# Side-chain swaps in a minibinder for a KaiB domain-containing protein

The target is a bacterial KaiB domain-containing protein.

Target sequence: MCKQYQLKLYVTGDTPRSQRAIANLYRICDQELPGQYQITVIDVTKSPQLAEAEHILVTPTLIKEFPNPVQRIVGDLSDTETVLWGLNIGISFKQD

Starting binder: PEIKYKRDGNRVIFTVDGLTFPLKREKGEINAYLIYPEDVEISAEKLYYYKDIVYEKFLKIINQ

Every structure and binding effect here is a computed estimate, presumably reasonable but never measured.

## 1. Does swapping binder glutamate 38 to valine make a tighter or looser binder?

Looser, by prediction, so the starting sequence remains the working design. Glu38 forms a salt bridge with target Arg72 and a backbone hydrogen bond with target Val70. The variant cannot be placed reliably, perhaps because this loop needs a polar partner for the arginine.

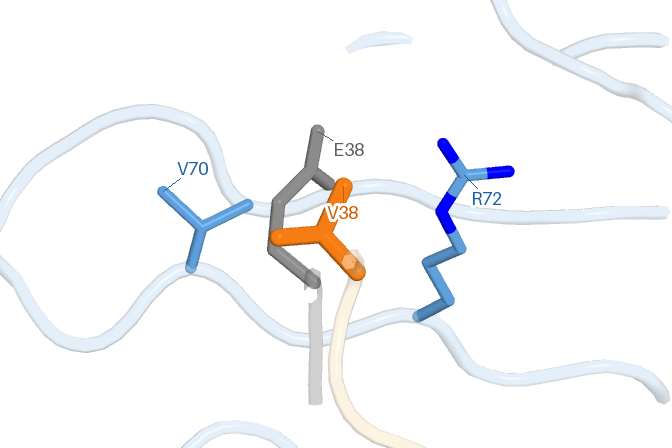
Glutamate 38 to valine, with the old side chain gray, the new one orange, and target Val70 and Arg72 blue. Throughout, dashed lines are the polar contacts of just the one model drawn; some don't hold up in repeat predictions, and the text doesn't count them.

## 2. In which direction does serine 43 to threonine push binding?

Upward, in the model, and the swap is kept. Either loop residue only grazes target Leu57, so the contacts do not explain the gain.

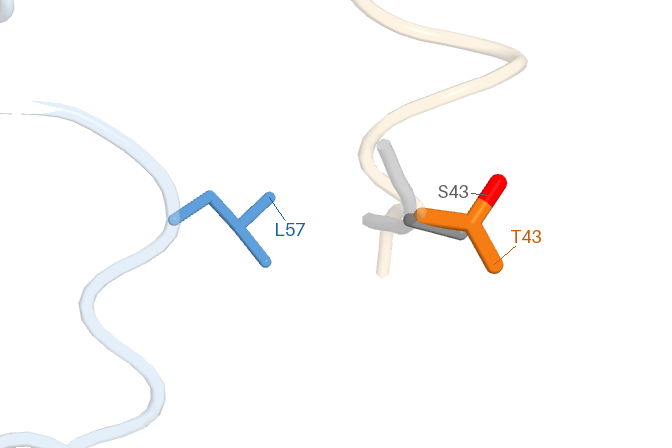
Serine 43 to threonine, with target Leu57.

## 3. Could tyrosine 33 to threonine give the binder a tighter hold?

No, the predicted hold is far looser, and Tyr33 stays. From the binder's fourth strand, it lies against target Gly75, Leu77, Asp79 and Thr82, hydrogen bonding to Asp76 and the backbone of Ser78 and Asp79. The variant has no dependable placement, suggesting that the smaller threonine cannot replace those contacts unaided.

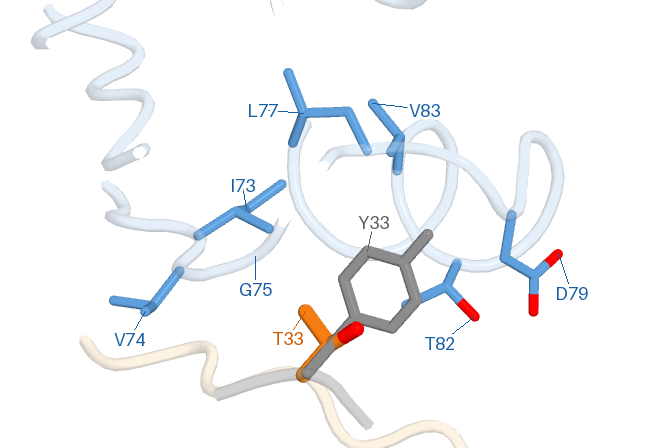
Tyrosine 33 to threonine, with target residues including Gly75, Leu77, Asp79 and Thr82.

## 4. How do lysine 24 to histidine, alanine 44 to isoleucine and leucine 47 to valine change affinity?

Predicted affinity stays about level, and the swaps are dropped. His24 touches target Asp79 without the lysine's salt bridge, Ile44 rests more fully on target Leu57, and position 47 still lacks a stable contact. Binder Arg11 now pairs with Asp79 and joins binder Asp8 against target Phe93, so gains may offset losses.

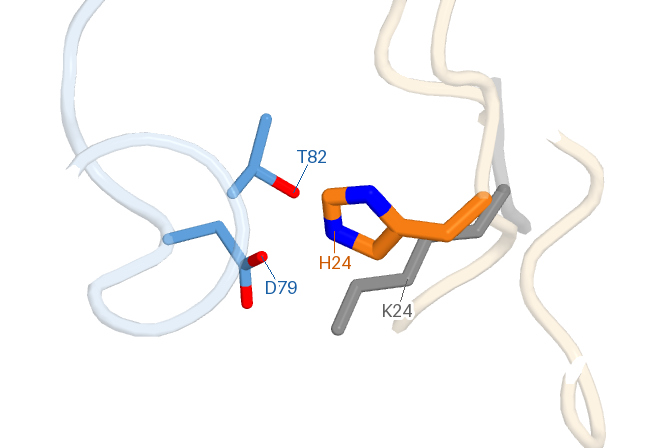
Lysine 24 to histidine, with target Asp79 and Thr82.

## 5. Is the variant with proline 22 to valine, tyrosine 33 to threonine and leucine 34 to valine tighter or looser?

Tighter, as computed, and it becomes the working design. Val22 keeps contact with target Thr82 and Trp85, Val34 keeps its backbone bond to target Val74, and Thr33 retains only Thr82. Elsewhere, binder Arg11, Asn31 and Leu47 engage target Asp79, Ser78 and Val58, respectively.

The threonine that hurts alone is thus acceptable in company. Valine and threonine favor strands and may steady the binder's sheet, but no single swap can take the credit.

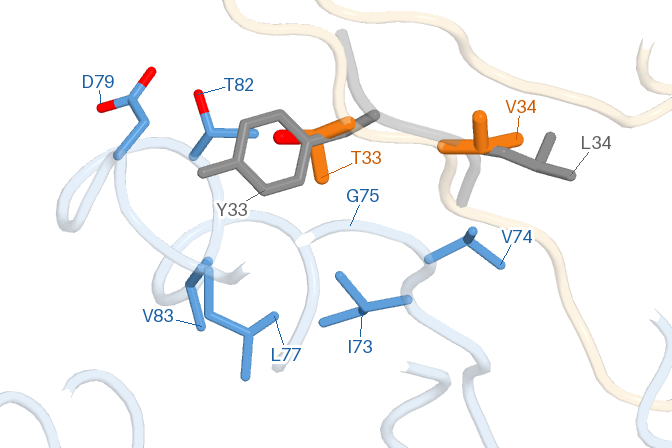
Tyrosine 33 to threonine and leucine 34 to valine, with target residues including Val74 and Thr82.

## 6. Which way does arginine 11 to phenylalanine move binding?

Sharply downward, by prediction, so Arg11 stays. From the second strand, it forms salt bridges with target Asp79 and Glu81 and a hydrogen bond with Thr82. Phe11 merely leans on Asp79, and binder Glu26 now sits near that like charge. This acidic patch probably wants a hydrogen bond donor.

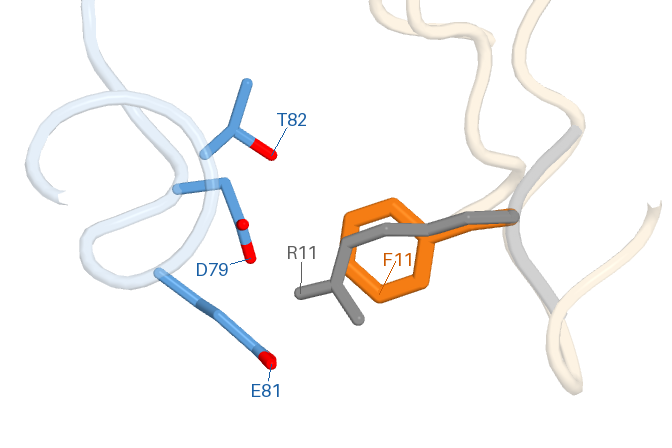
Arginine 11 to phenylalanine, with target Asp79, Glu81 and Thr82.

## 7. Could alanine 32 to aspartate, threonine 33 to valine and tyrosine 36 to histidine tighten the hold?

No, the modelled hold is much looser, and the swaps are discarded. Beforehand, Ala32 skims target Val74 and Gly75, Thr33 meets target Thr82, and Tyr36 lies along target Arg72, their backbones bonded. The variant finds no convincing placement. Pairing of the fourth strand may be disturbed, though the responsible swap is unknown.

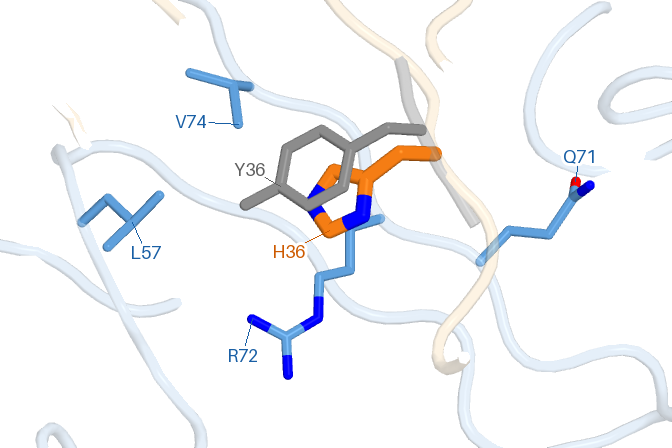
Tyrosine 36 to histidine, with target Leu57, Gln71, Arg72 and Val74.

## 8. What do glutamate 38 to aspartate and alanine 44 to lysine do to affinity?

They are predicted to raise it, and both join the working design. The shorter Asp38 preserves the salt bridge to target Arg72 and the backbone bond to Val70. In the binder's helix, Lys44 reaches target Val58, whereas alanine only brushed Leu57. Either a less flexible acid or the added packing could help.

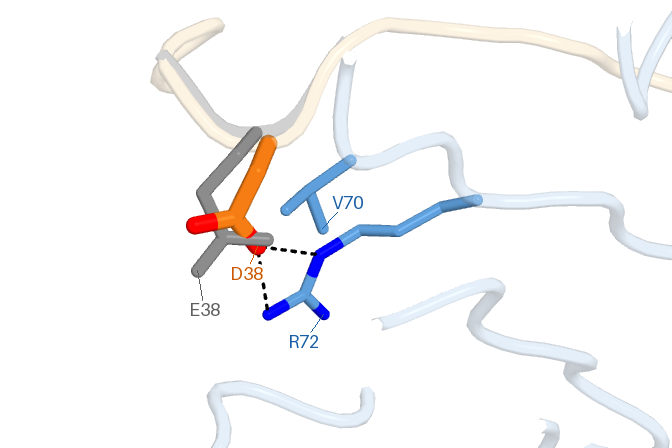
Glutamate 38 to aspartate, with target Val70 and Arg72.

## 9. Is binding tighter or looser with lysine 6 to arginine and aspartate 17 to glutamate?

Neither; expected affinity roughly matches the working design, which stands. In the first strand, position 6 trades contact with target Lys94 for a glancing touch on Phe93. Loop position 17 has no lasting target contact with either acid.

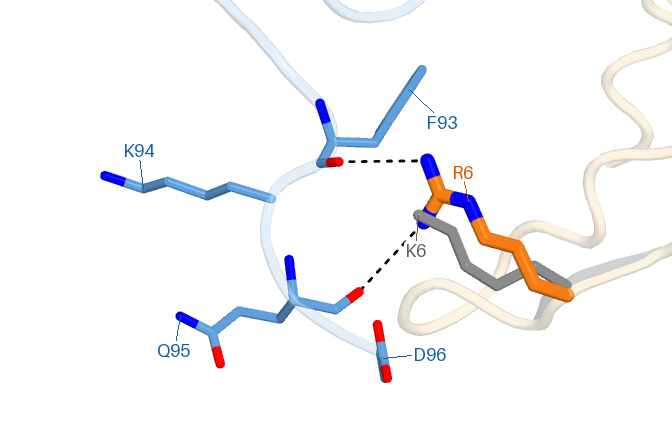
Lysine 6 to arginine, with target Phe93, Lys94, Gln95 and Asp96.

## 10. In which direction do valine 22 to leucine, leucine 47 to valine and tyrosine 48 to phenylalanine push binding?

Steeply downward, in the model, and none is kept. Val22 sits against target Thr82, while binder Leu47 and Tyr48 both meet target Val58. The variant's placement is uncertain. These conservative swaps may spoil a fit that depends on shape, but their effects cannot be separated.

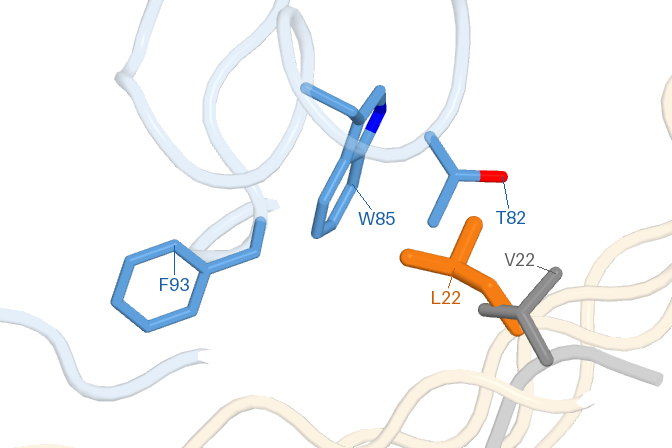
Valine 22 to leucine, with target Thr82, Trp85 and Phe93.

## 11. Could proline 37 to histidine strengthen the binder's hold?

No, the computed hold stays similar, and Pro37 remains. Proline lightly touches target Val70 and Gln71. Histidine adds a backbone hydrogen bond to Gln71, but binder Asp8 loses target Phe93, possibly cancelling the benefit.

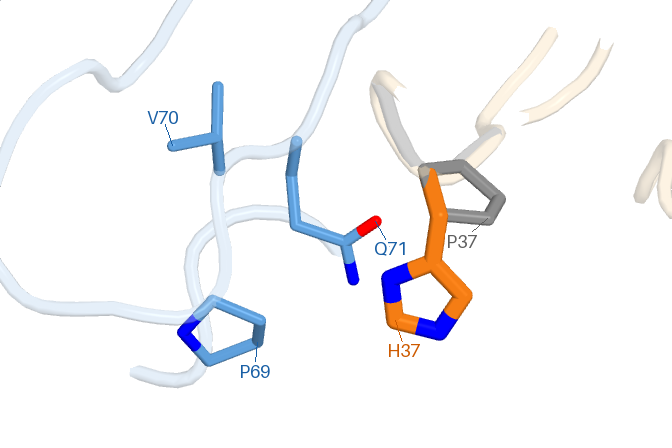
Proline 37 to histidine, with target Pro69, Val70 and Gln71.

## 12. How do lysine 6 to asparagine, arginine 11 to histidine and isoleucine 35 to leucine affect affinity?

They are expected to leave it about unchanged and are not adopted. Asn6 hydrogen bonds to the backbone of target Lys94. Leu35 keeps target Ile73, Trp85 and Gly86 and adds Thr82, while binder Asn31 loses its bond to target Asp76. His11 gives up the salt bridges but hydrogen bonds to target Asp79, which may be why it is tolerated here.

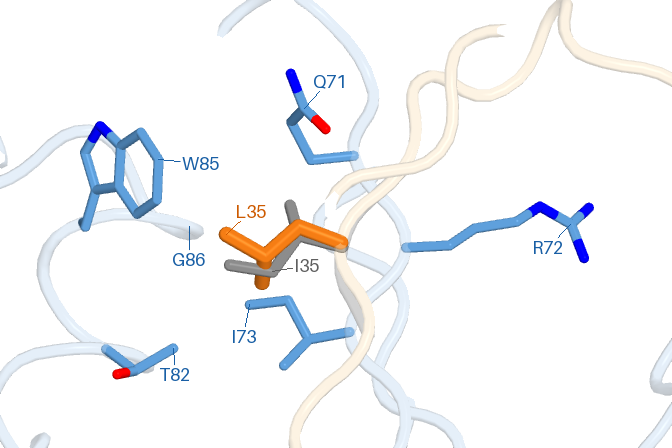
Isoleucine 35 to leucine, with target residues including Ile73, Thr82, Trp85 and Gly86.

## 13. Do lysine 6 to glycine, arginine 11 to leucine and aspartate 38 to serine make a tighter or looser binder?

Looser, by prediction, so the working design stands. Gly6 lets go of target Lys94, Leu11 leaves the acidic patch, and binder Asp8 loses target Phe93. Ser38 offers target Arg72 a hydrogen bond in place of a salt bridge. Any of these losses could contribute.

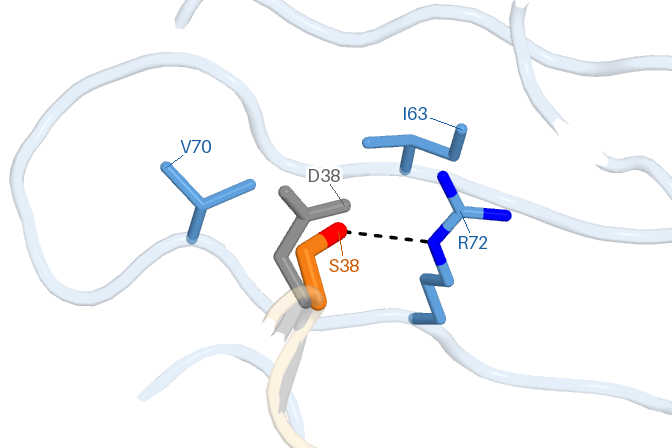
Aspartate 38 to serine, with target Ile63, Val70 and Arg72.

## 14. Where does isoleucine 42 to proline push binding?

Nowhere much, as modelled, and Ile42 stays. Both loop residues only skim target Leu57, so little seems to be at stake. Binder Leu47 shifts from target Val58 to Leu57.

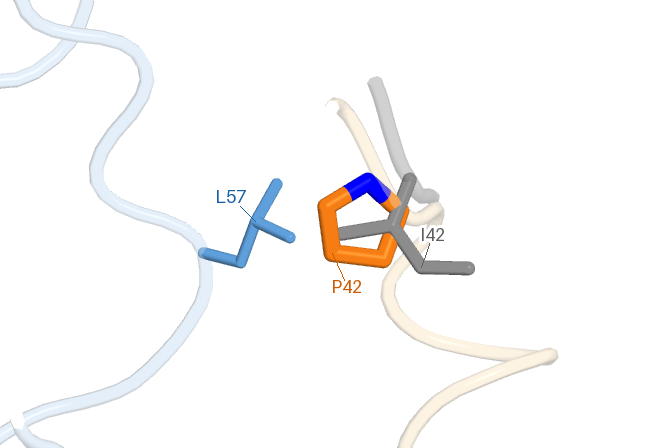
Isoleucine 42 to proline, with target Leu57.

## 15. Could valine 34 to alanine, aspartate 38 to glutamate and lysine 44 to alanine give a tighter hold?

No, the predicted hold is looser, and the variant is set aside. Ala34 keeps the backbone bond to target Val74 but loses the packing, and Ala44 scarcely reaches target Leu57 and Val58. Glu38 retains the aspartate's contacts, while binder Asp8 loses target Phe93. Reduced packing is a plausible cause, though no swap is isolated.

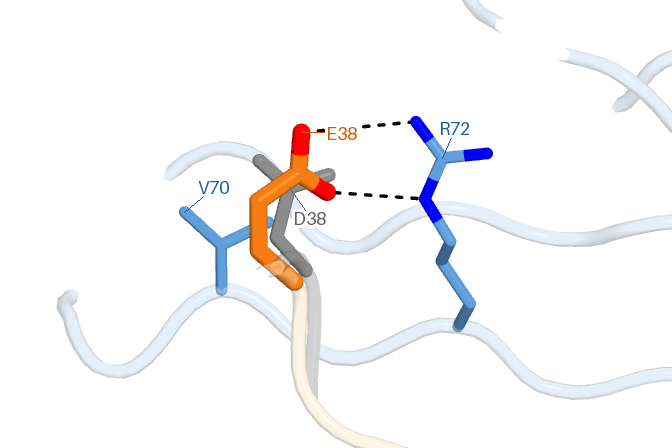
Aspartate 38 to glutamate, with target Val70 and Arg72.

## 16. How does tyrosine 49 to glutamate change affinity?

Hardly at all, by prediction, and Tyr49 stays. Neither residue at this helix position makes sustained contact with the target, which probably explains the indifference.

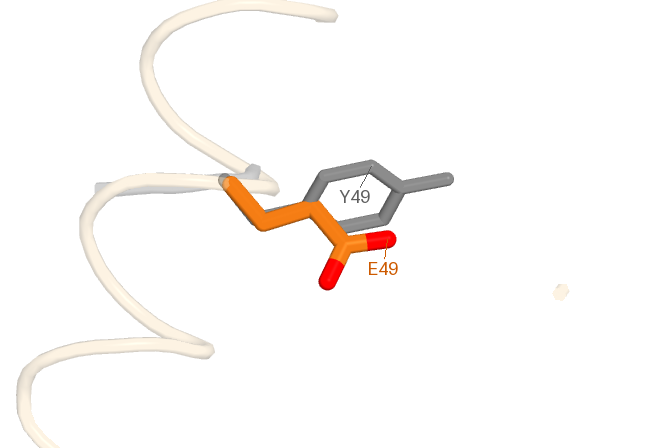
Tyrosine 49 to glutamate, with no target residue near enough to draw.

## 17. Is the variant with tyrosine 36 to arginine and tyrosine 48 to aspartate tighter or looser?

Far looser, as computed, and both tyrosines stay. Arg36 keeps the backbone bond to target Arg72 and adds a bond to the backbone of target His55, but brings positive charge beside Arg72. Asp48 loses target Val58, binder Asp38 loses its backbone bond to target Val70, and binder Asp8 leaves target Phe93. Repulsion and lost packing may both matter.

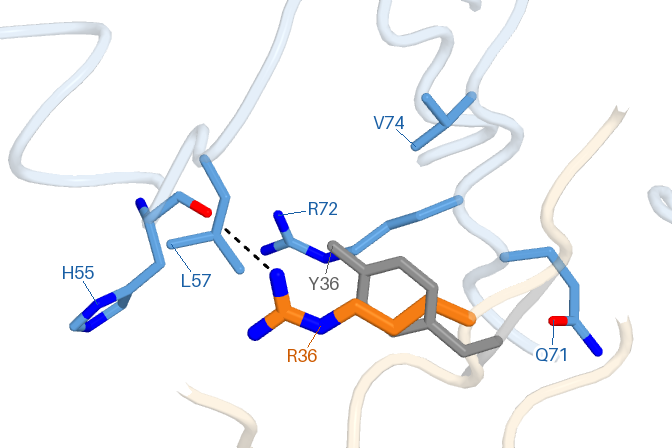
Tyrosine 36 to arginine, with target residues including His55 and Arg72.

## What does this target want from a binder?

The best design, from variant 8, is predicted to bind far better than the start, with a confidently modelled interface: PEIKYKRDGNRVIFTVDGLTFVLKREKGEINATVIYPDDVEITKEKLYYYKDIVYEKFLKIINQ

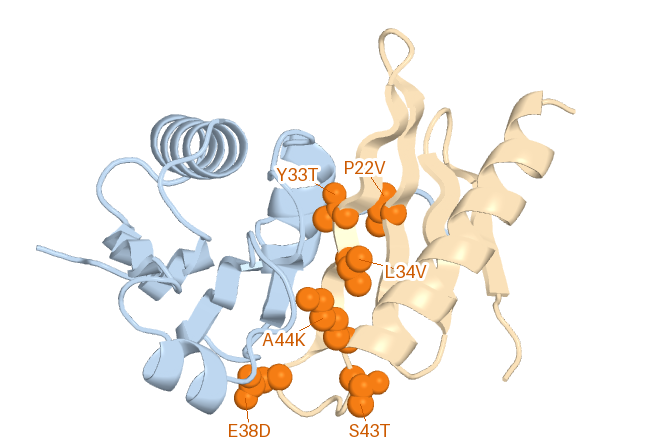
The final complex, with the target pale blue, the binder pale orange and side chains changed from the start as orange spheres.

The predictions favor backbone pairing of binder Val34, Tyr36 and Asp38 with target Val74, Arg72 and Val70. Alongside it, they favor an aliphatic residue at binder position 35 against target Ile73 and Trp85, an acid at 38 for target Arg72, and a hydrogen bond donor such as arginine at 11 for target Asp79.

Branched binder residues Val22, Thr33 and Val34 are favored as a set, and Thr43 for unclear reasons. Binder Lys44, Leu47 and Tyr48 supply side chains large enough to reach target Val58.

The predictions disfavor hydrophobic residues at binder positions 11 and 38, and threonine at 33 without its accompanying swaps. Combined swaps also argue, less directly, against positive charge beside target Arg72 and against trimming the side chains that meet target Val58 and Val74.